User: My starting design is a nanobody (VHH) against a bacterial STAS domain-containing protein.

Target: MIERSADRLNVSGAMVMDNARVLLGEGCAQMTKGDVVFDLSAVAEADSSAVAVMLGWLRHAVRIGAKVSFSGVPAGVLSLAELYGITALLPQA

Nanobody: DVQLQASGGGSVQAGGSLRLSCVASQNFTSNNAMGWYRQVPGSQRERVALIFKDKAKYAGSVEGRFTISRDNAKNSIYLQMNNLKPEDSAVYYCRAVKNRIYWGQGTQVTVSS

Predicted starting complex, target first:
């Protein structure tokens, strides 16, 4: 679930394969031009699809002129990004 | 925060061996990626080896010669470097992923012909 408060998109629950398409769509739909922070501190469970969703949000941000960063990224997600060699592509707030 | 301290560098002749150590100030688990990078002056740091979930990945230029290992009881990783070549000469840095990215200070490895 993604709930917006001002320029923050608060992500909660799971970021897993089963809900990846929905999370991508919700984040993109609620994203606005300018600075946006995806707060992942309430994410309780994540698999490798979380990295794919984050990259999808970043791609959408480029299309609409948003500047996306992430806060509270789970350690497991950050380690998966490191494994894939894409950690530098994930701006952290 | 995590502090990383790398050691074990030195001078060795080609064909020789060295073992690098990196000690972390806090606990980490197999679910925290850790690795070794190296840098030659004038170049960017390049990944040499990574360990994550007890699986290791290596740069092609070091595969078969270098072995990364982890000792969680000592909060440490190691890089066993065998059959060293002059092109392996560089500053070696450890890197760890936890709540953010951490770098250790470098340790110099010099391999002479």
């Amino acid at each position: 679930m993604i709930e917006r408060s001002a320029d923050r998109l608060n992500v909660s629950g799971a970021m897993v394969m089963d809900n990846a398409r929905v999370l991508l769509g919700e984040g993109c739909a609620q994203m606005t031009k300018g600075d946006v922070v995806f707060d992942l501190s309430a994410v309780a469970e994540a698999d490798s699809s979380a990295v794919a969703v984050m990259l999808g949000w970043l791609r959408h941000a480029v299309r609409i002129g948003a500047k996306v960063s992430f806060s509270g990224v789970p350690a497991g997600v950050l380690s998966l990004a490191e494994l894939y060699g894409i950690t530098a592509l994930l701006p952290q707030a | 925060d995590v502090q990383l301290q790398a050691s074990g560098g030195g001078s060795v002749q080609a064909g020789g061996s060295l073992r690098l150590s990196c000690v972390a100030s806090q606990n980490f688990t197999s679910n925290n990626a850790m690795g070794w990078y190296r840098q030659v002056p004038g170049s960017q740091r390049e990944r040499v080896a990574l360990i994550f979930k007890d699986k290791a990945k290596y740069a092609g230029s070091v595969e078969g010669r270098f072995t990364i290992s982890r000792d969680n009881a000592k909060n440490s990783i190691y890089l066993q470097m065998n059959n060293l070549k002059p092109e392996d000469s560089a500053v070696y840095y450890c890197r760890a992923v936890k709540n953010r990215i951490y770098w250790g200070q470098g340790t110099q490895v010099t391999v002479s012909s």

How does it sit on the target?

Model: Every structure and binding outcome here is a computed prediction, with nothing measured. Numbering runs sequentially along each chain, without an antibody scheme.

The nanobody sits on a helical stretch around target Ser79 and Glu82. The backbones of binder Asn31 and Ala33 hydrogen-bond to Ser79. Glu82 receives a salt bridge from binder Arg95, a hydrogen bond from framework Tyr37, and another, to its backbone, from framework Arg47. Around them, binder Leu50, Phe52, Val97 and Ile101 cover a surface that includes target Leu78, Leu80, Leu83 and Thr87.

User: Does p.Lys98Pro in the binder reduce binding to the target?

Model: Yes, it greatly reduces predicted binding. Lys98 in CDR3 only grazes target Ala75 and Leu78, yet the proline variant has no reliable placement. Proline restricts the backbone and lacks an amide hydrogen, so it may distort the loop carrying binder Arg95 and Val97.

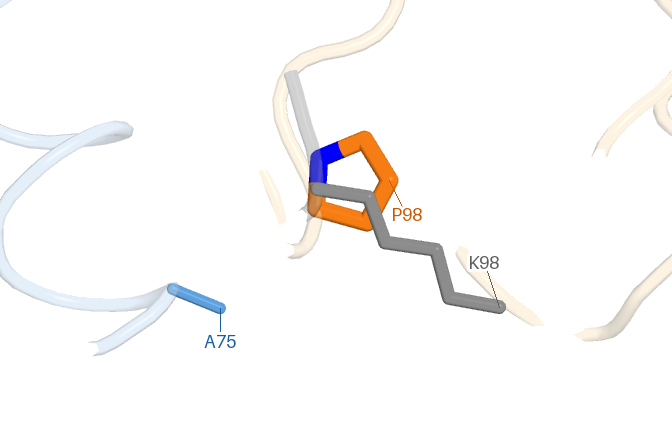
The p.Lys98Pro replacement, with the old side chain gray, the new one orange and target Ala75 blue. Throughout, dashed lines are the polar contacts of just the one model drawn; the text counts only contacts that most of the models share.

User: How does predicted affinity change with p.Asn32Ser?

Model: Predicted affinity falls far below that of the starting design. Asn32 in CDR1 brushes target Ala75 and Ser79, and with serine the binding position becomes uncertain. Such light contacts do not explain the loss; perhaps asparagine shapes the loop between its two hydrogen-bonding neighbours.

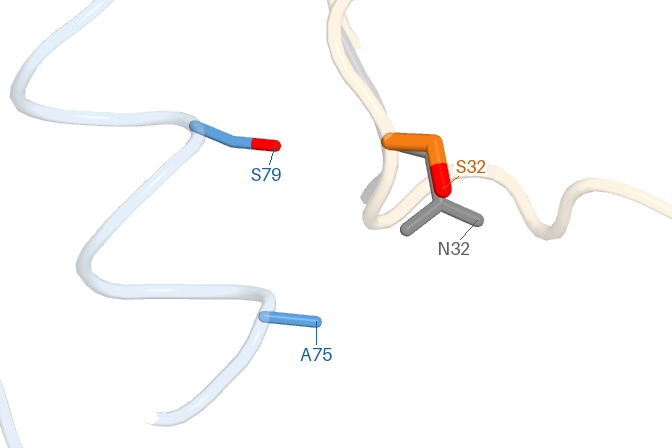
The p.Asn32Ser replacement, overlaid on the earlier pose beside target Ala75 and Ser79.

User: Does p.Asn32Asp/p.Phe52Arg/p.Arg100Ile bind more tightly than the starting design?

Model: No, it is predicted to bind far less tightly. Phe52 in CDR2 rests against target Ser79, Leu80 and Leu83, while binder Asn32 and Arg100 make only glancing contacts. The variant finds no convincing pose. Putting charged arginine beside two leucines is a plausible cost, but this trial cannot separate the three replacements.

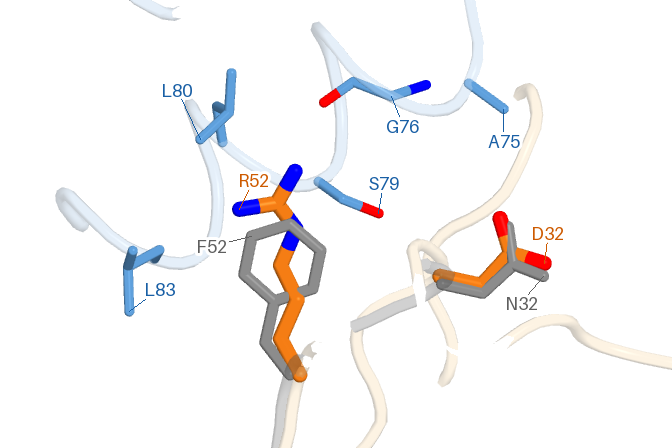
The p.Phe52Arg and p.Asn32Asp replacements on the earlier pose, with target Ala75, Gly76, Ser79, Leu80 and Leu83.

User: Does the p.Phe52Trp variant lose affinity?

Model: Yes, it loses a great deal of predicted affinity. Phenylalanine fits against target Ser79, Leu80 and Leu83, whereas the tryptophan variant cannot be placed with confidence. Both are aromatic, which suggests that ring size and shape matter here.

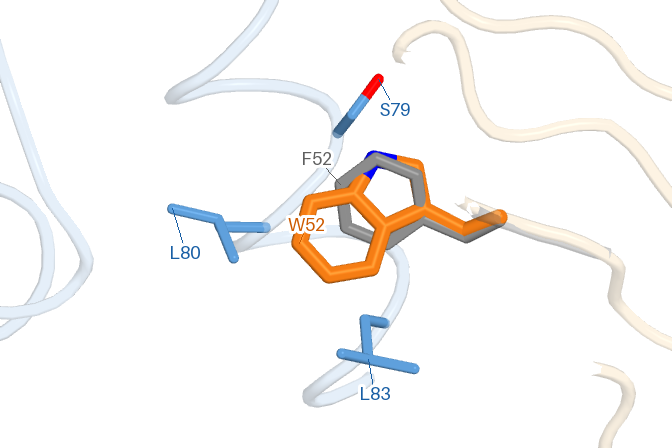
The p.Phe52Trp replacement on the earlier pose, with target Ser79, Leu80 and Leu83.

User: In the model, does p.Phe52Arg/p.Arg95Lys/p.Ile101Val tighten or loosen the complex?

Model: It loosens the modelled complex severely. Three contacts are altered together: binder Phe52 on the target's leucines, binder Arg95 on target Glu82, and binder Ile101 on target Leu78 and Thr87. No dependable pose remains, and no single replacement can be blamed.

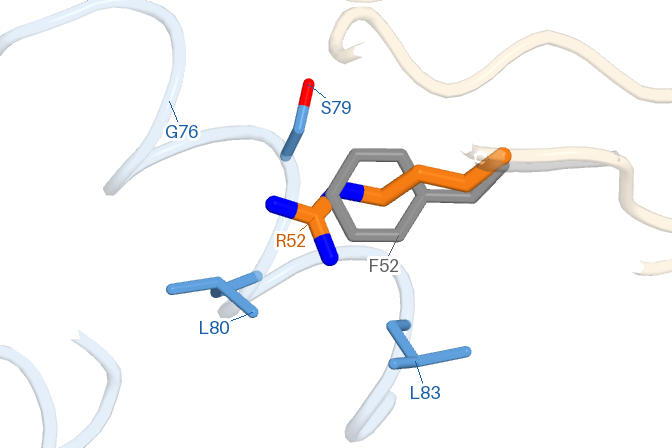
The p.Phe52Arg replacement on the earlier pose, with target Gly76, Ser79, Leu80 and Leu83.

User: My colleague thinks p.Val97His binds more poorly than the starting design. Is that true?

Model: Yes, the prediction agrees, by a wide margin. Val97 in CDR3 nestles against target Leu78, Ser79 and Glu82, and histidine leaves the docking unresolved. Its flat, more polar ring probably suits that spot less than a branched hydrocarbon does.

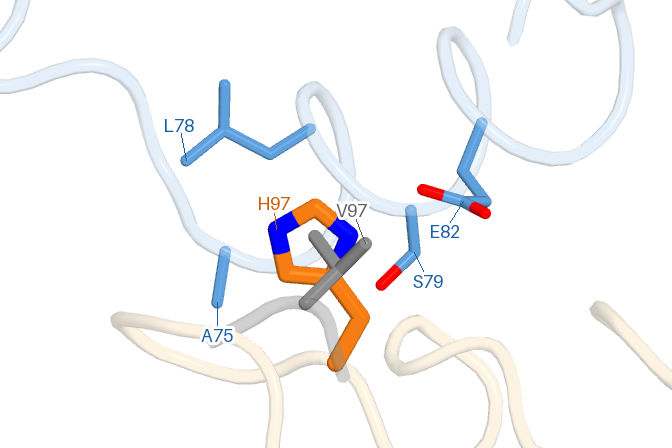
The p.Val97His replacement near target Ala75, Leu78, Ser79 and Glu82.

User: Does p.Asn32Met/p.Leu50Arg/p.Val97Glu reduce binding?

Model: Yes, predicted binding drops sharply. Binder Leu50, in CDR2, lies against target Glu82 and Leu83, and binder Val97 also meets Glu82; the variant has no clear placement. Both nonpolar side chains become charged, and the new glutamate might repel Glu82, though losing binder Asn32 could also contribute. The starting design remains the best design so far.

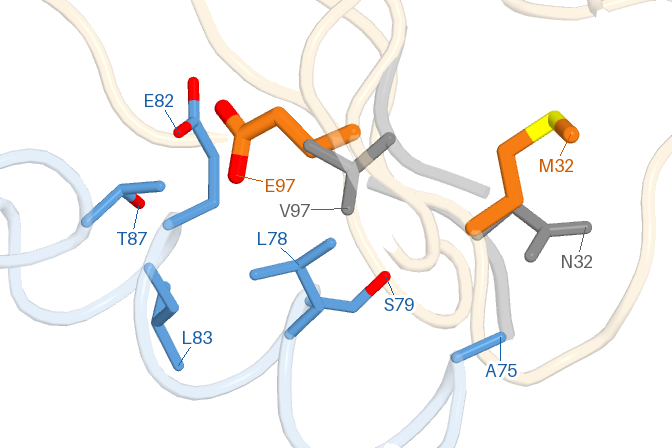
The p.Val97Glu and p.Asn32Met replacements on the earlier pose, with target Ala75, Leu78, Ser79, Glu82, Leu83 and Thr87.

User: Describe the change in predicted affinity from p.Arg95Lys alone.

Model: Predicted affinity falls steeply. Binder Arg95 both presses against target Glu82 and forms a salt bridge with it, while lysine yields no trustworthy pose. Positive charge alone seems insufficient: arginine's longer reach and flat, multiply hydrogen-bonding tip may be needed.

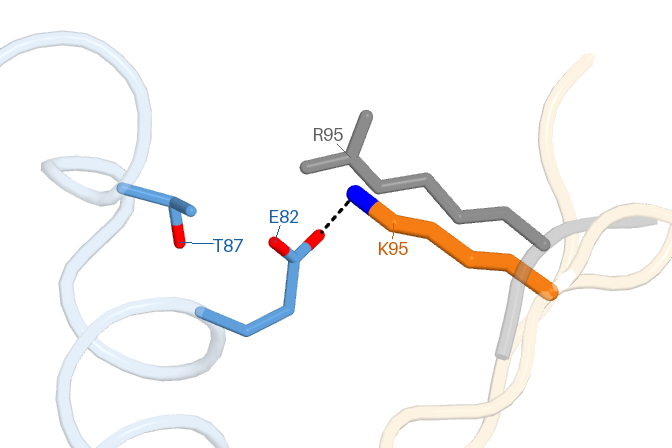
The p.Arg95Lys replacement near target Glu82 and Thr87.

User: Does p.Ala56Leu bind more tightly than the best design so far?

Model: Yes, it is predicted to bind more tightly. Neither alanine nor leucine at this CDR2 position keeps steady contact with the target, but neighbouring binder Lys55 now leans on target Leu83. The benefit may be indirect, through the loop's shape. Leu56 is carried forward.

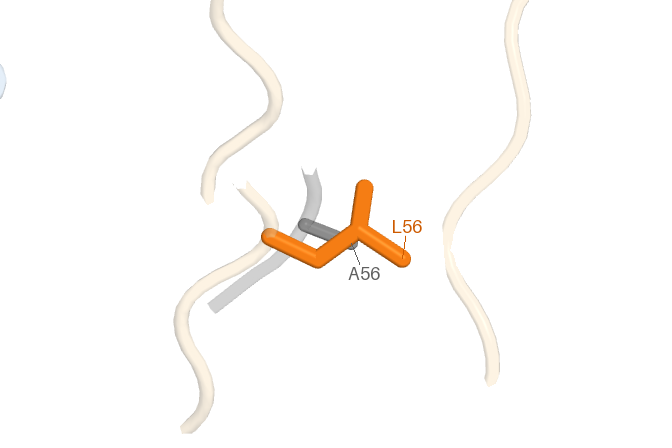
The p.Ala56Leu replacement, with no target residue close enough to draw.

User: Does that design lose affinity on adding p.Phe28Met/p.Asn31Asp/p.Val97Ile?

Model: No, it gains predicted affinity. Binder Asn31 only skims target Ser79 in the Leu56 design, whereas Asp31 makes the backbone hydrogen bond seen at the start. Binder Ile97 covers target Leu78, Ser79 and Glu82 as valine does, perhaps more fully with its extra carbon. Binder position 28 has no lasting contact either way.

Meanwhile, binder Ala33 loses its packing against target Glu82, as does binder Ile101 against target Leu78. The gain cannot be assigned to one replacement, and all three are kept.

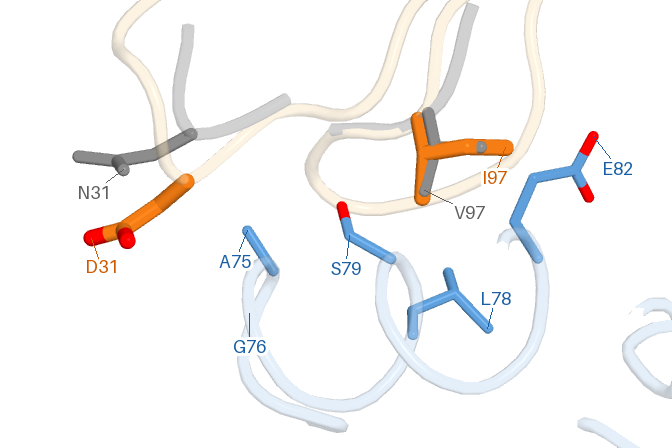
The p.Val97Ile and p.Asn31Asp replacements near target Ala75, Gly76, Leu78, Ser79 and Glu82.

User: Does p.Asn32Asp tighten or loosen this modelled complex?

Model: It loosens the modelled complex greatly. Binder Asn32 lightly touches target Ala75 and Ser79, and aspartate retains only the touch on Ser79. That small change hardly explains the result. Since serine also fares badly here, asparagine's amide may help organize CDR1.

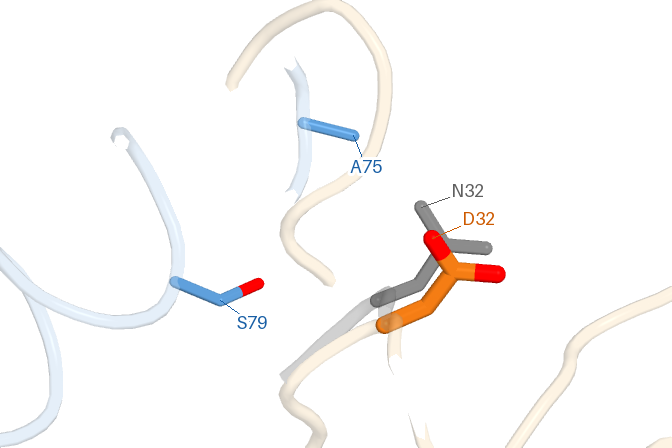
The p.Asn32Asp replacement near target Ala75 and Ser79.

User: My colleague expects p.Phe52Trp, made in the best design so far, to weaken binding. Do you agree?

Model: Yes, predicted binding is weaker. This time tryptophan does settle against target Ser79, Leu80 and Leu83, the same residues phenylalanine meets, and the penalty is milder than in the starting design. The contacts leave the loss unexplained, though the larger ring may fit less comfortably.

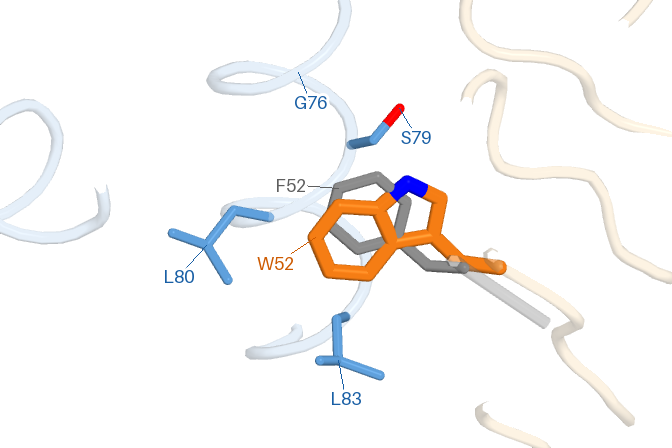
The p.Phe52Trp replacement near target Gly76, Ser79, Leu80 and Leu83.

User: Does p.Ile101Val alone reduce binding?

Model: No, it increases predicted binding. Ile101 in CDR3 sits against target Thr87, which the shorter valine scarcely reaches, but binder Ala33 regains its packing against target Glu82. Trimming the edge may let the centre seat better. Val101 is carried forward, and its earlier appearance in a poor triple variant shows how a combination can hide a useful replacement.

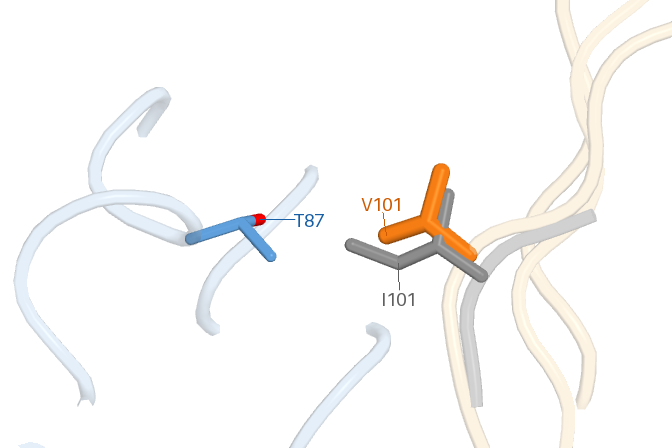
The p.Ile101Val replacement near target Thr87.

User: What happens to predicted affinity with p.Ala33His/p.Lys57Met/p.Asn99Ile?

Model: Predicted affinity falls heavily, and the nanobody adopts a different pose. Binder Ala33 hydrogen-bonds to target Ser79 and fits against it and Glu82; histidine instead meets target Leu80, Leu83 and Tyr84. Binder Lys57 rests on target Leu83, while methionine has no steady partner.

Binder Asn99 grazes target Leu78 and Gln92, whereas isoleucine lies against target Val43, Ala44, Glu45 and Pro74, with a backbone-to-backbone hydrogen bond to Gly76. New contacts need not make a better interface, and which replacement drives the shift is unclear.

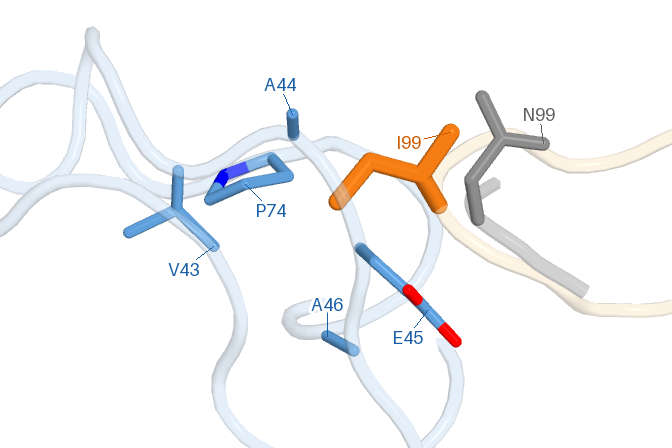
The p.Asn99Ile replacement, with the old binder laid onto the new pose, near target Val43, Ala44, Glu45, Ala46 and Pro74.

User: Does p.Ala33Tyr bind more tightly than the best design so far?

Model: No, far less tightly in the prediction. Binder Ala33 tucks against target Ser79 and Glu82, and with tyrosine no convincing arrangement emerges. There is probably little room for a ring where the backbone approaches so closely, which also fits the histidine trial.

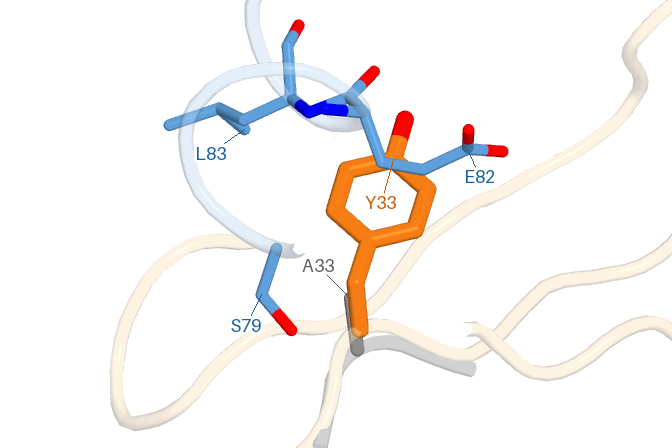
The p.Ala33Tyr replacement on the earlier pose, with target Ser79, Glu82 and Leu83.

User: Does the p.Phe52Gln variant lose affinity?

Model: Yes, the predicted loss is large. The binder gives up the ring lying across target Ser79, Leu80 and Leu83, and its placement becomes uncertain. Flexible, polar glutamine is presumably a poor partner for those leucines.

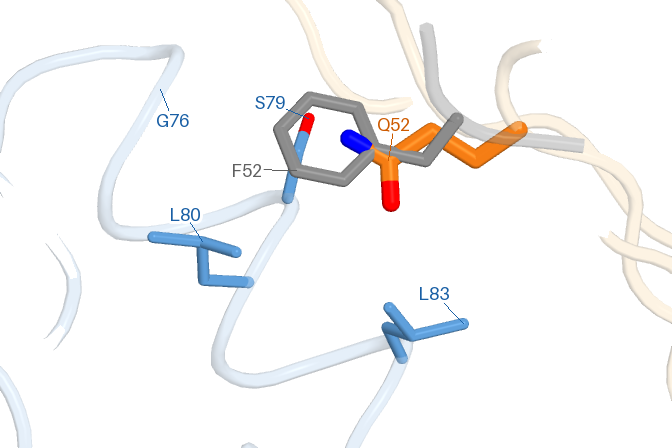
The p.Phe52Gln replacement near target Gly76, Ser79, Leu80 and Leu83.

User: Does p.Asp31Leu tighten or loosen the modelled complex?

Model: It makes the modelled complex much looser. Binder Asp31 hydrogen-bonds to target Ser79 through its backbone, and the leucine variant has no reliable pose. Leucine has the same backbone atoms, so the effect may be indirect, with a small polar side chain helping to position the loop.

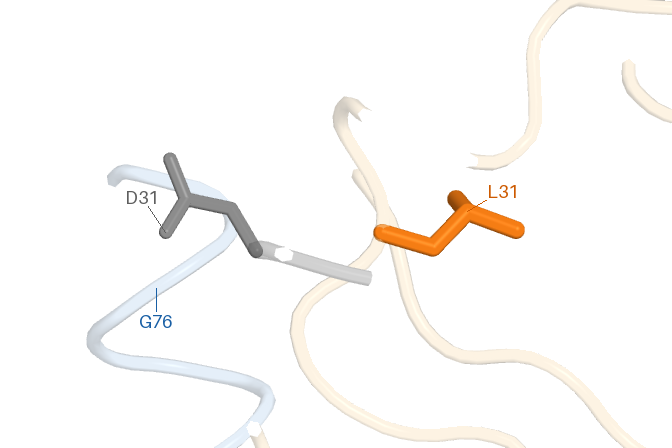
The p.Asp31Leu replacement on the earlier pose, with target Gly76.

User: Which design is best overall?

Model: The one carrying p.Phe28Met/p.Asn31Asp/p.Ala56Leu/p.Val97Ile/p.Ile101Val. It is predicted to bind far better than the start, with moderate confidence in its interface.

Its sequence is: DVQLQASGGGSVQAGGSLRLSCVASQNMTSDNAMGWYRQVPGSQRERVALIFKDKLKYAGSVEGRFTISRDNAKNSIYLQMNNLKPEDSAVYYCRAIKNRVYWGQGTQVTVSS

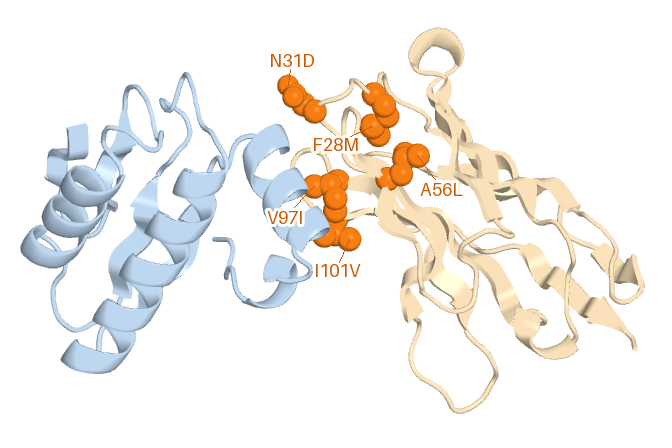
The whole final complex, with the target pale blue, the binder pale orange and side chains that differ from the start as orange spheres.

User: What does this target want from a binder?

Model: The predictions favor precise polar contacts surrounded by well-fitted nonpolar ones. Target Glu82 is held by binder Arg95, Tyr37 and Arg47, and target Ser79 by the backbones of binder Asp31 and Ala33. Target Leu78, Leu80 and Leu83 are covered by binder Leu50, Phe52 and Ile97, with binder Lys55 and Lys57 also resting on Leu83.

On the binder, they favor a small polar residue at 31, asparagine at 32, alanine at 33, phenylalanine at 52, arginine at 95 and a branched hydrocarbon at 97. Leucine at 56 and valine at 101 appear to help indirectly.

They disfavor rings at 33, larger or polar residues at 52, lysine at 95 and histidine at 97. They also weigh against leucine at 31, proline at 98 and replacing Asn32, suggesting that loop residues can matter greatly even when their side chains hardly meet the target.